Biochemist: The binder covers a surface with two characters: a nonpolar patch and, beside it, a cluster of positively charged side chains. The target is an XRE family transcriptional regulator from Bacillales, or possibly one domain of it.

Target sequence: MEYGAILRACRKRKGWTQEDLAHELDIEQADVSRFENDRKELPMTLFQKWAMVTGSQDVLVAFIAGMEGMSILTNILSTVGTSVIGGFISFLL

Starting minibinder: SSPAERRAALREFIRRALAQPDGRGMIVEYVYELAKRPNDIQNEIEATIALSALRKNGFDAPADVRALLERFDDPESRRRLRFLLDVVEDD

Co-folded model of the target and the binder:
């Protein structure tokens, strides 16, 4: 559960409030707060959206590159849809 | 070392440091060493993780970053540390 502060950094880079991000992601502001404080586990699909809307794809790629190999594979296979996986996995490999 | 090896080593280092009486200081010195290095996204991620670990363990991480700011004169390092301060401060 070490990713909350990184998510917050992405939002702060964009200059958004938690409310701004919540509206963009169509989730509650309270859930943004919980994710940023590691009180709720964020699905990888939502992490991808979070990085995308905050213009932080570089952060997403760098964070995933730092995950252990089997953990990366497990998270990718369990979290993202087939149509998105091909490009994402190719980029990582 | 690969990013994954660095991340695993950092995780183990934090775990061991927090088991020590001087662990806060050890983690702050690790962030200091990262801040001395050229700008690199992996260094920024690792610094964020380390400071988050301090915050999650009840330490005043903003105060630690303010102390780190006093140890750097160059504008780029100070700008990066000010961003880290903003990340670890409460909204």

How do they meet?

Structural biologist: Binder helix 1 rests against target A65 and G66, helix 3 crosses target A5, I6, A62 and F63, and helix 5 and the tail lie along target R8, R11 and K12. All the structures and outcomes here are computed predictions, untested by experiment.

Biochemist: Binder T48 touches target A5 and I6, P62 has no steady contact, and D86 forms a salt bridge with target K12. Should I expect T48I+P62A+D86Y to leave binding intact, or change it?

Structural biologist: Expect a change for the better, making this the running best. I48 touches target A5, I6 and A9, while Y86 lies against target K12 and hydrogen-bonds to its backbone. Isoleucine plausibly suits that nonpolar patch, but no single replacement can take the credit.

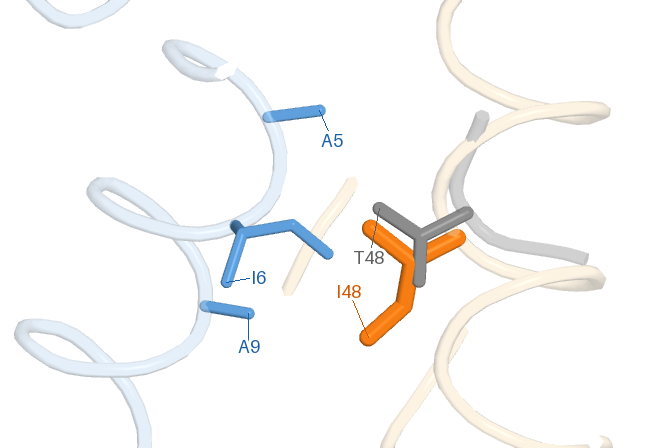
T48I beside target A5, I6 and A9, with the old side chain gray, the new one orange and target residues blue. These views use one predicted model apiece and draw its polar contacts as dashes; the description keeps to bonds found in a majority of the models.

Biochemist: Binder N39, in a loop, makes no lasting target contact. Would you tag N39P better, worse or a tie?

Structural biologist: Better, by prediction, and it carries forward. P39 has no steady partner either, so contacts don't explain the gain. Proline may stiffen the loop leading into helix 3.

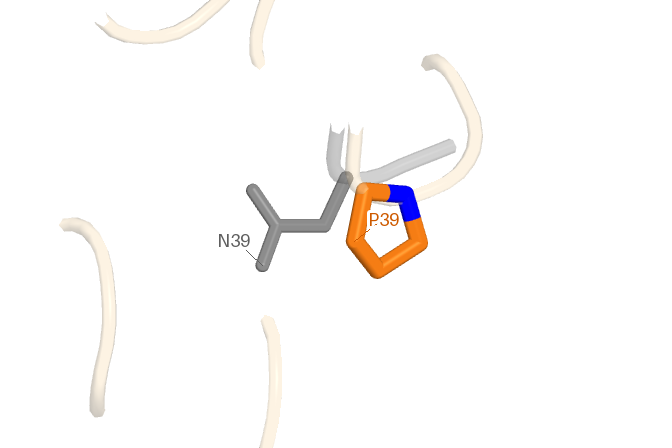
N39P, with no target residue close enough to draw.

Biochemist: Binder I49 grazes target I6, and Y86 rests on target K12 with a backbone hydrogen bond. True or false: I49V+Y86E strengthens predicted binding.

Structural biologist: False; it gets far weaker, and the running best stands. No reliable binding arrangement emerges. Shortening one nonpolar side chain and removing an aromatic ring may cost too much packing.

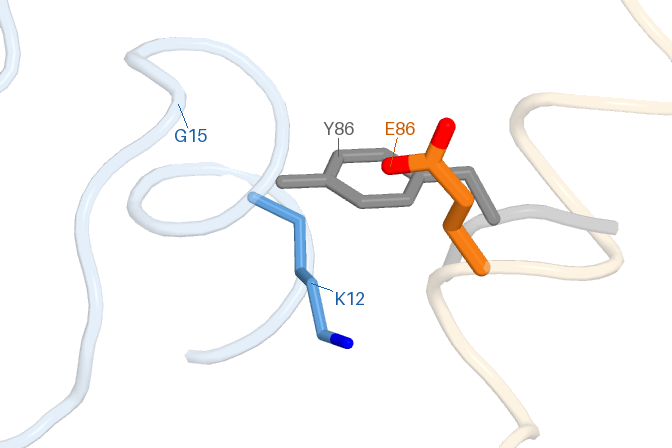
Y86E with target K12 and G15.

Biochemist: Binder P3 touches target A65, R55 sits near the like-charged target R8, and V87 touches target A9 while its backbone bonds to R8. Is P3V+R55E+V87N an improvement?

Structural biologist: No, a predicted regression, and the binder shifts. V3 still meets A65, E55 hardly reaches R8, and N87 keeps A9 but loses the backbone bond. A polar side chain against alanine may outweigh any relief from charge repulsion.

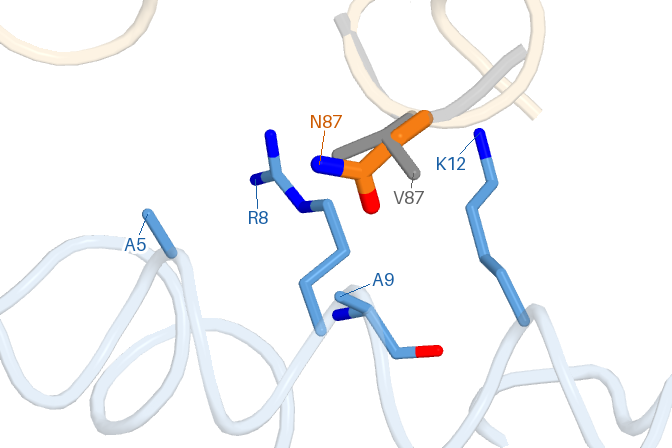
V87N with target A5, R8, A9 and K12, the old binder overlaid on the new pose.

Biochemist: In the binder's tail, D90 only brushes target R8 and K12. Is binding better after D90I, or not?

Structural biologist: It's predicted to be far worse, with no dependable placement on the target. Such light contacts don't explain that alone, but a negative charge probably suits this positive neighborhood even without a steady salt bridge.

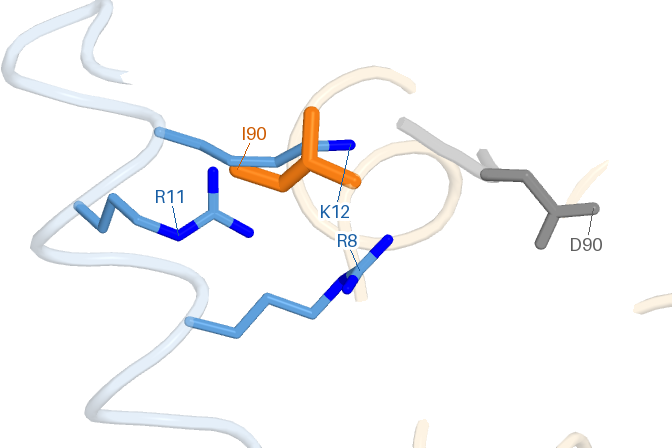
D90I overlaid on the earlier pose, with target R8, R11 and K12.

Biochemist: Binder Y86 leans on target K12, and D91 forms salt bridges with target R8, R11 and K12. Will Y86E+D91V let the binder engage more strongly?

Structural biologist: No, much less strongly in the prediction, which leaves its position uncertain. Valine cannot form those salt bridges, and a glutamate at 86 apparently cannot compensate.

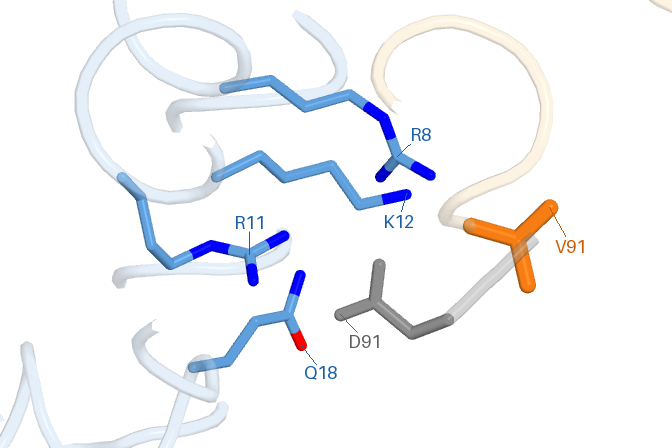
D91V overlaid on the earlier pose, with target R8, R11, K12 and Q18.

Biochemist: Binder M26, in helix 2, has no regular target contact, while I41 in helix 3 touches target D58, V59 and A62. Should I expect M26R+I41H to change binding?

Structural biologist: Yes, for the better as modelled, and it becomes the running best. R26 makes no steady contact, and H41 keeps the same neighbors. Binder E44 gains a salt bridge with target R13, and I45 and F83 reach target V59 and A9 respectively, though K56 loses a bridge to target E2. Histidine may suit the polar edge near D58, but its effect isn't isolated.

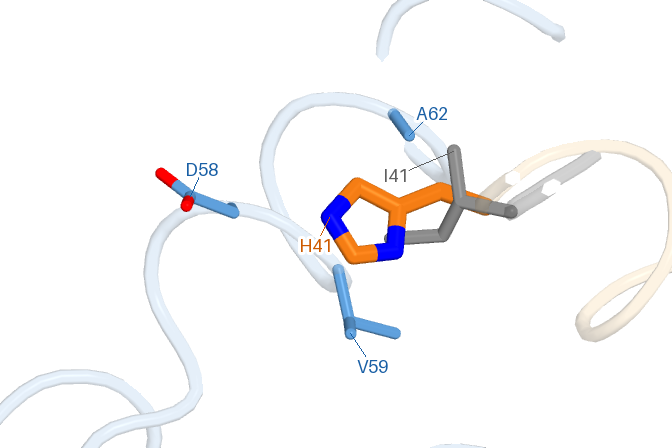
I41H with target D58, V59 and A62.

Biochemist: Binder E44 now pairs with target R13, and S52 skims target A5. Is E44M+S52M better, worse or a tie?

Structural biologist: Far worse, by prediction, with no convincing complex. Methionine cannot keep the salt bridge, and the extra bulk at 52 might crowd the interface.

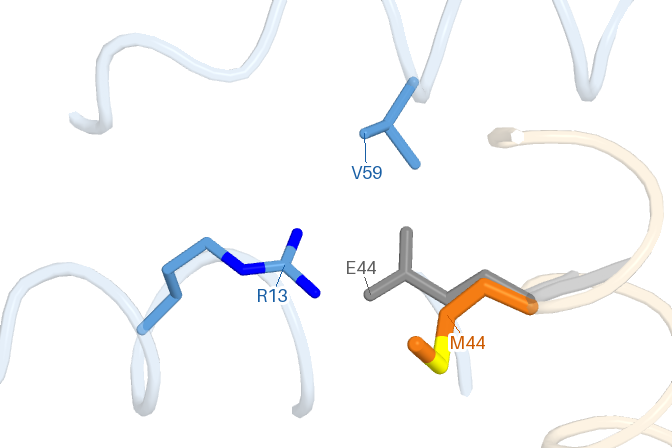
E44M overlaid on the earlier pose, with target R13 and V59.

Biochemist: Take that E44 bridge again, along with binder D91's bridges to target R8, R11 and K12. True or false: E44P+D91Q strengthens binding.

Structural biologist: False; computed binding gets much weaker, and the binder has no clear placement. Both replacements remove a charge that complements the target, and proline may also distort helix 3.

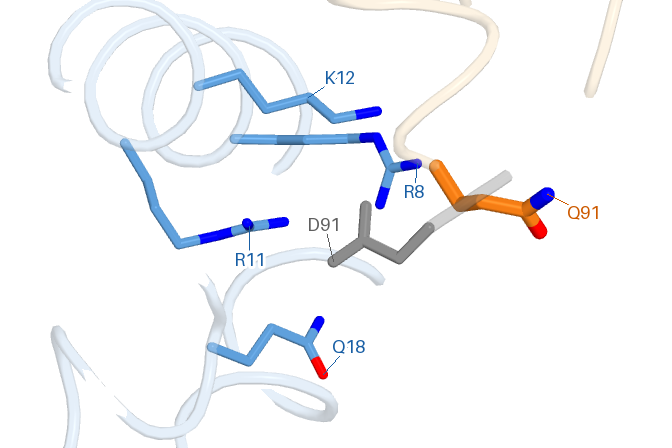
D91Q overlaid on the earlier pose, with target R8, R11, K12 and Q18.

Biochemist: Binder A4, in helix 1, lightly touches target A65, G66 and M67, and I49 now just reaches target F63. Does A4E+I49L represent an improvement?

Structural biologist: Yes, a predicted improvement, and both join the running best. E4 lies along target M67, E68, G69 and S71, hydrogen-bonding to the backbones of G69 and S71 and to the S71 side chain. L49 settles against target I6, and binder R7 gains packing against target F63. Glutamate offers reach and hydrogen-bond acceptors that alanine lacks, while leucine may fit the nonpolar patch better. Either could drive the gain.

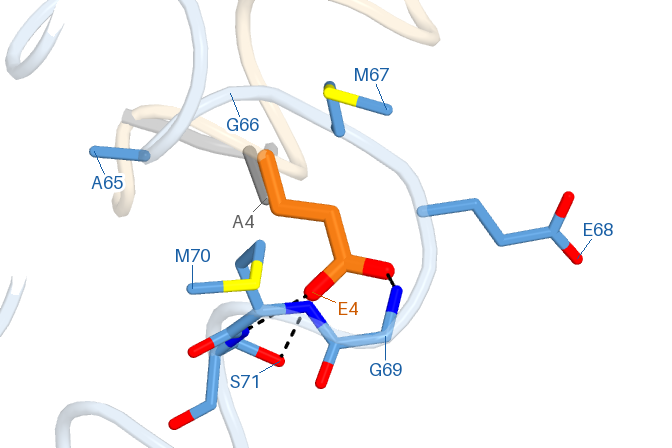
A4E with the target stretch from A65 to S71.

Biochemist: With binder L49 against target I6, and D91 paired with the target's positive cluster, is binding better after L49R+D91W, or not?

Structural biologist: It's modelled as far worse, without a trustworthy pose. The likely costs are a charge pushed into the nonpolar patch and a bulky, neutral ring where the salt bridges were.

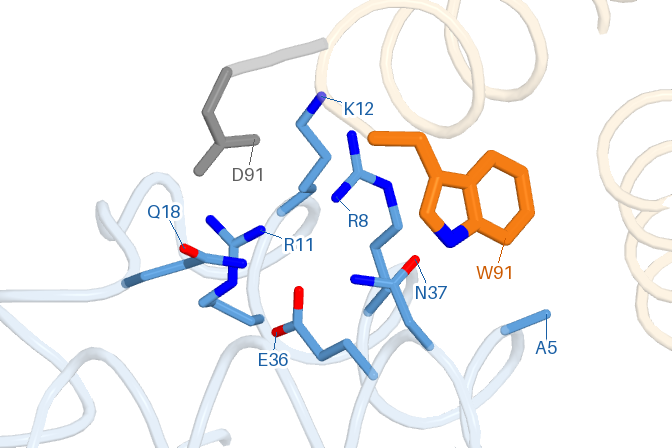
D91W overlaid on the earlier pose, with target residues including R8, R11 and K12.

Biochemist: Binder L49 contacts target I6, and K56 forms a salt bridge with target D38. Will L49H+K56R engage the target more strongly?

Structural biologist: No, far less strongly by prediction, and no clear docking emerges. Arginine preserves the charge at 56, so I suspect the polar histidine beside I6, although this variant doesn't separate them.

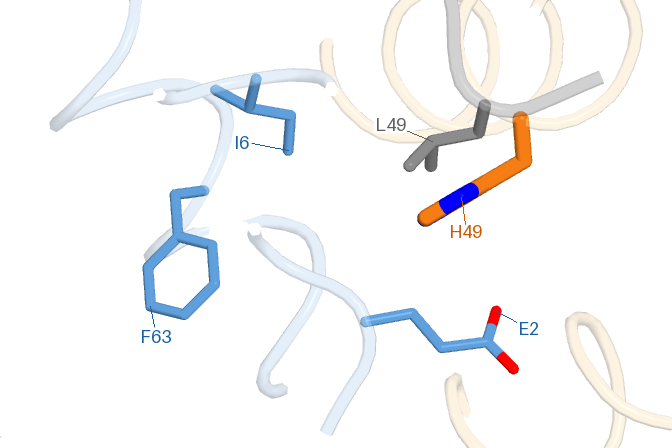
L49H with target E2, I6 and F63.

Biochemist: Binder Y86 sits on target K12, and D91 bridges to target R8, R11 and K12. Should Y86E+D91Q leave binding intact, or change it?

Structural biologist: Expect a change for the worse. E86 scarcely meets K12, and Q91 trades the salt bridges for a hydrogen bond to target Q18. Binder F83 picks up K12, but E89 loses its backbone bond there. A neutral hydrogen bond seems a poor substitute for charge pairing, and losing the ring may add to the cost.

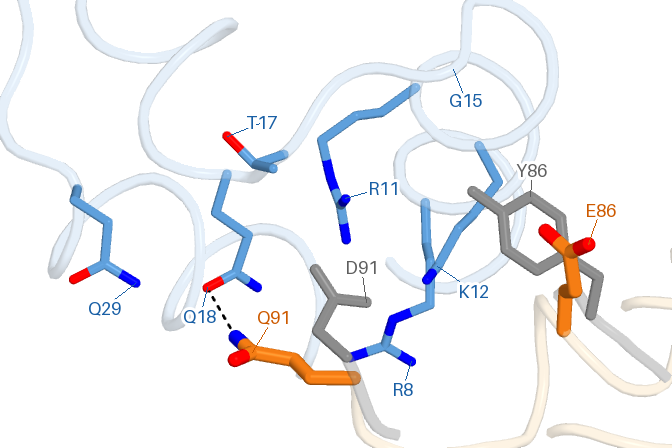
Y86E+D91Q with target residues including R8, R11, K12 and Q18.

Biochemist: Binder S52 grazes target A5, Y86 packs and bonds with target K12, and D90 brushes target R8 and K12. How would you tag S52A+Y86F+D90Q: better, worse or tie?

Structural biologist: Much worse, as computed, with the binder's position unresolved. Two hydroxyls and a charge disappear together. Given D90I, losing that aspartate is a reasonable suspect.

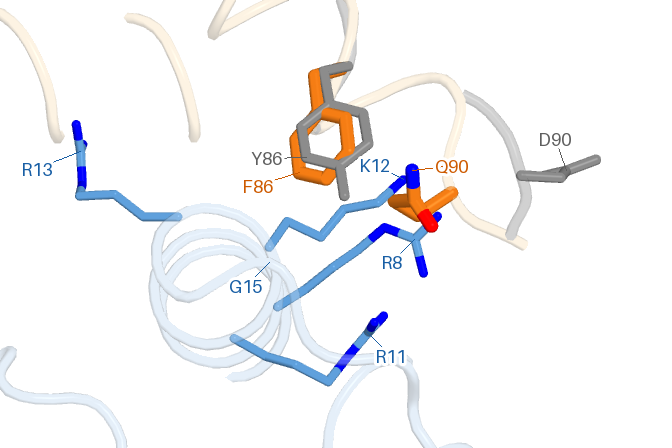
Y86F+D90Q overlaid on the earlier pose, with target R8, R11, K12, R13 and G15.

Biochemist: Binder I48 rests against target A5 and I6. True or false: I48V strengthens binding.

Structural biologist: False; predicted binding gets weaker. V48 touches both, and target A9 as well, so the contacts don't explain the drop. Isoleucine's extra carbon may fill the space more snugly.

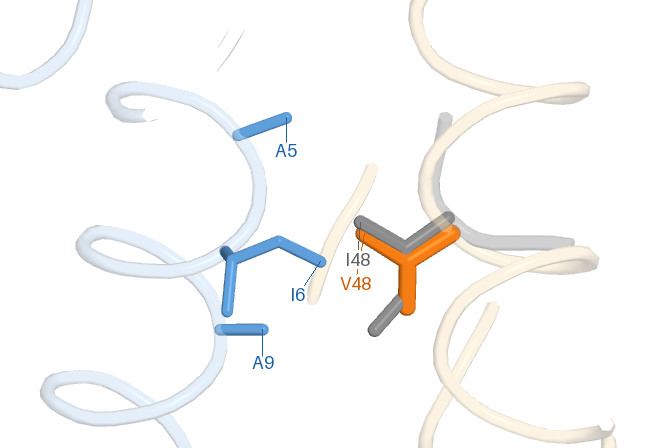
I48V with target A5, I6 and A9.

Biochemist: Binder R7, in helix 1, hydrogen-bonds to the backbone of target F63 and lies against F63 and G66. Is R7Y an improvement?

Structural biologist: No, a large predicted regression. Y7 touches target G66 and M67 but loses F63. Binder P3 also loses target A65, and E4 loses its contact with target E68 and its bond to G69. Arginine's long, hydrogen-donating side chain probably holds helix 1 in place.

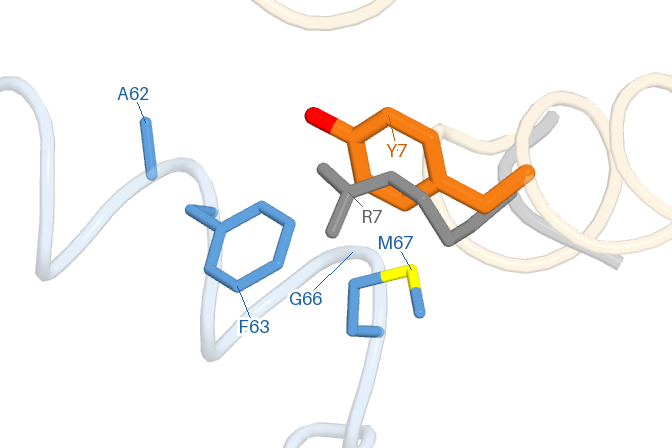
R7Y with target A62, F63, G66 and M67.

Biochemist: Binder P3 meets target A65, R7 holds target F63 and G66, and E44 pairs with target R13. Is binding better after P3I+R7H+E44D, or not?

Structural biologist: The prediction is far worse. I3 keeps A65, H7 keeps only G66, and D44 has no steady partner. Binder H41 and F83 lose target V59 and A9 respectively, though Y86 adds a bond to the backbone of target K12. Histidine and aspartate may both be too short to reach the old partners.

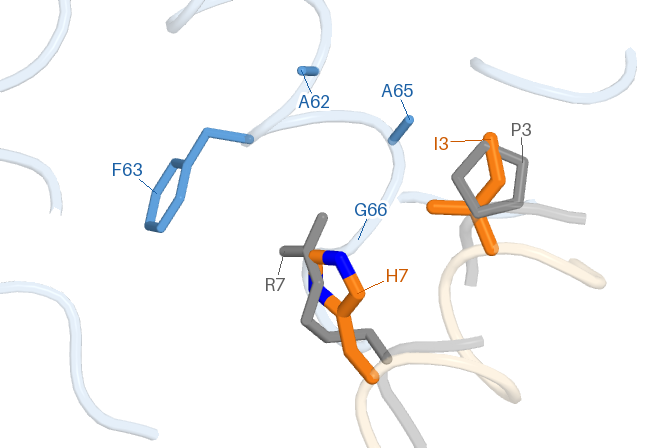
P3I+R7H with target A62, F63, A65 and G66.

Biochemist: Binder R7 bonds to target F63, and H41 touches target D58, V59 and A62. Will R7I+H41D let the binder engage more strongly?

Structural biologist: No, far less strongly as modelled. I7 makes no steady contact, D41 only grazes D58 and A62, and binder P3 and E4 lose the same contacts as with R7Y. That fits arginine anchoring helix 1, and D41 may also be repelled by target D58.

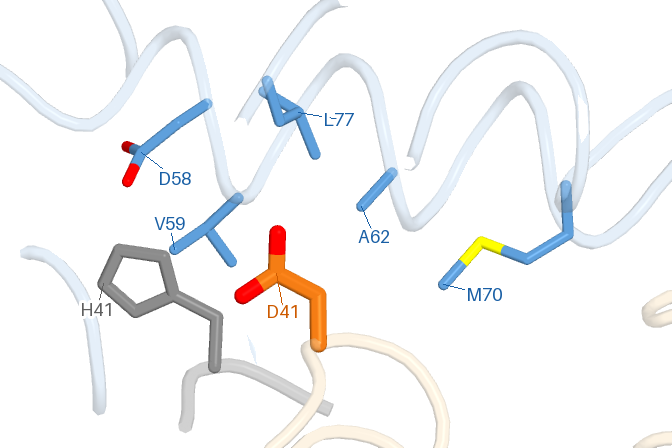
H41D with target D58, V59, A62, M70 and L77.

Biochemist: Which design comes out best overall?

Structural biologist: The one carrying A4E+M26R+N39P+I41H+T48I+I49L+P62A+D86Y. It is predicted to bind far better than the start, with a confidently modelled interface.

Final sequence: SSPEERRAALREFIRRALAQPDGRGRIVEYVYELAKRPPDHQNEIEAILALSALRKNGFDAAADVRALLERFDDPESRRRLRFLLYVVEDD

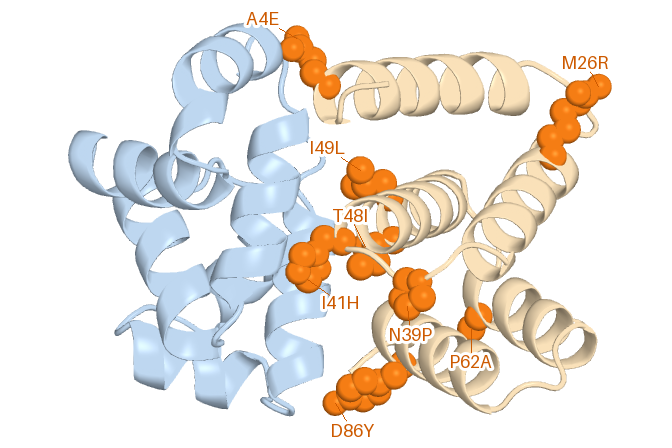
The whole final complex, with the target pale blue, the binder pale orange and side chains that differ from the start as orange spheres.

Biochemist: So what does this target want from a binder?

Structural biologist: The predictions favor three anchoring regions. In helix 1, they favor arginine at 7, bonding to the backbone of target F63, and glutamate at 4, reaching target G69 and S71. In helix 3, they favor nonpolar I45, I48 and L49 around target I6, flanked by H41 and by a glutamate at 44 long enough to reach target R13, with proline at 39 in the preceding loop. In helix 5 and the tail, they favor tyrosine at 86 against target K12, and aspartates at 90 and 91 by the positive cluster.

The clearest things to avoid, each seen alone, are tyrosine at 7, the smaller valine at 48 and isoleucine at 90. Less certainly, because the replacements come in combinations, the predictions also disfavor polar or charged residues at 49, giving up the tyrosine at 86, and removing the negative charge at 44 or 91.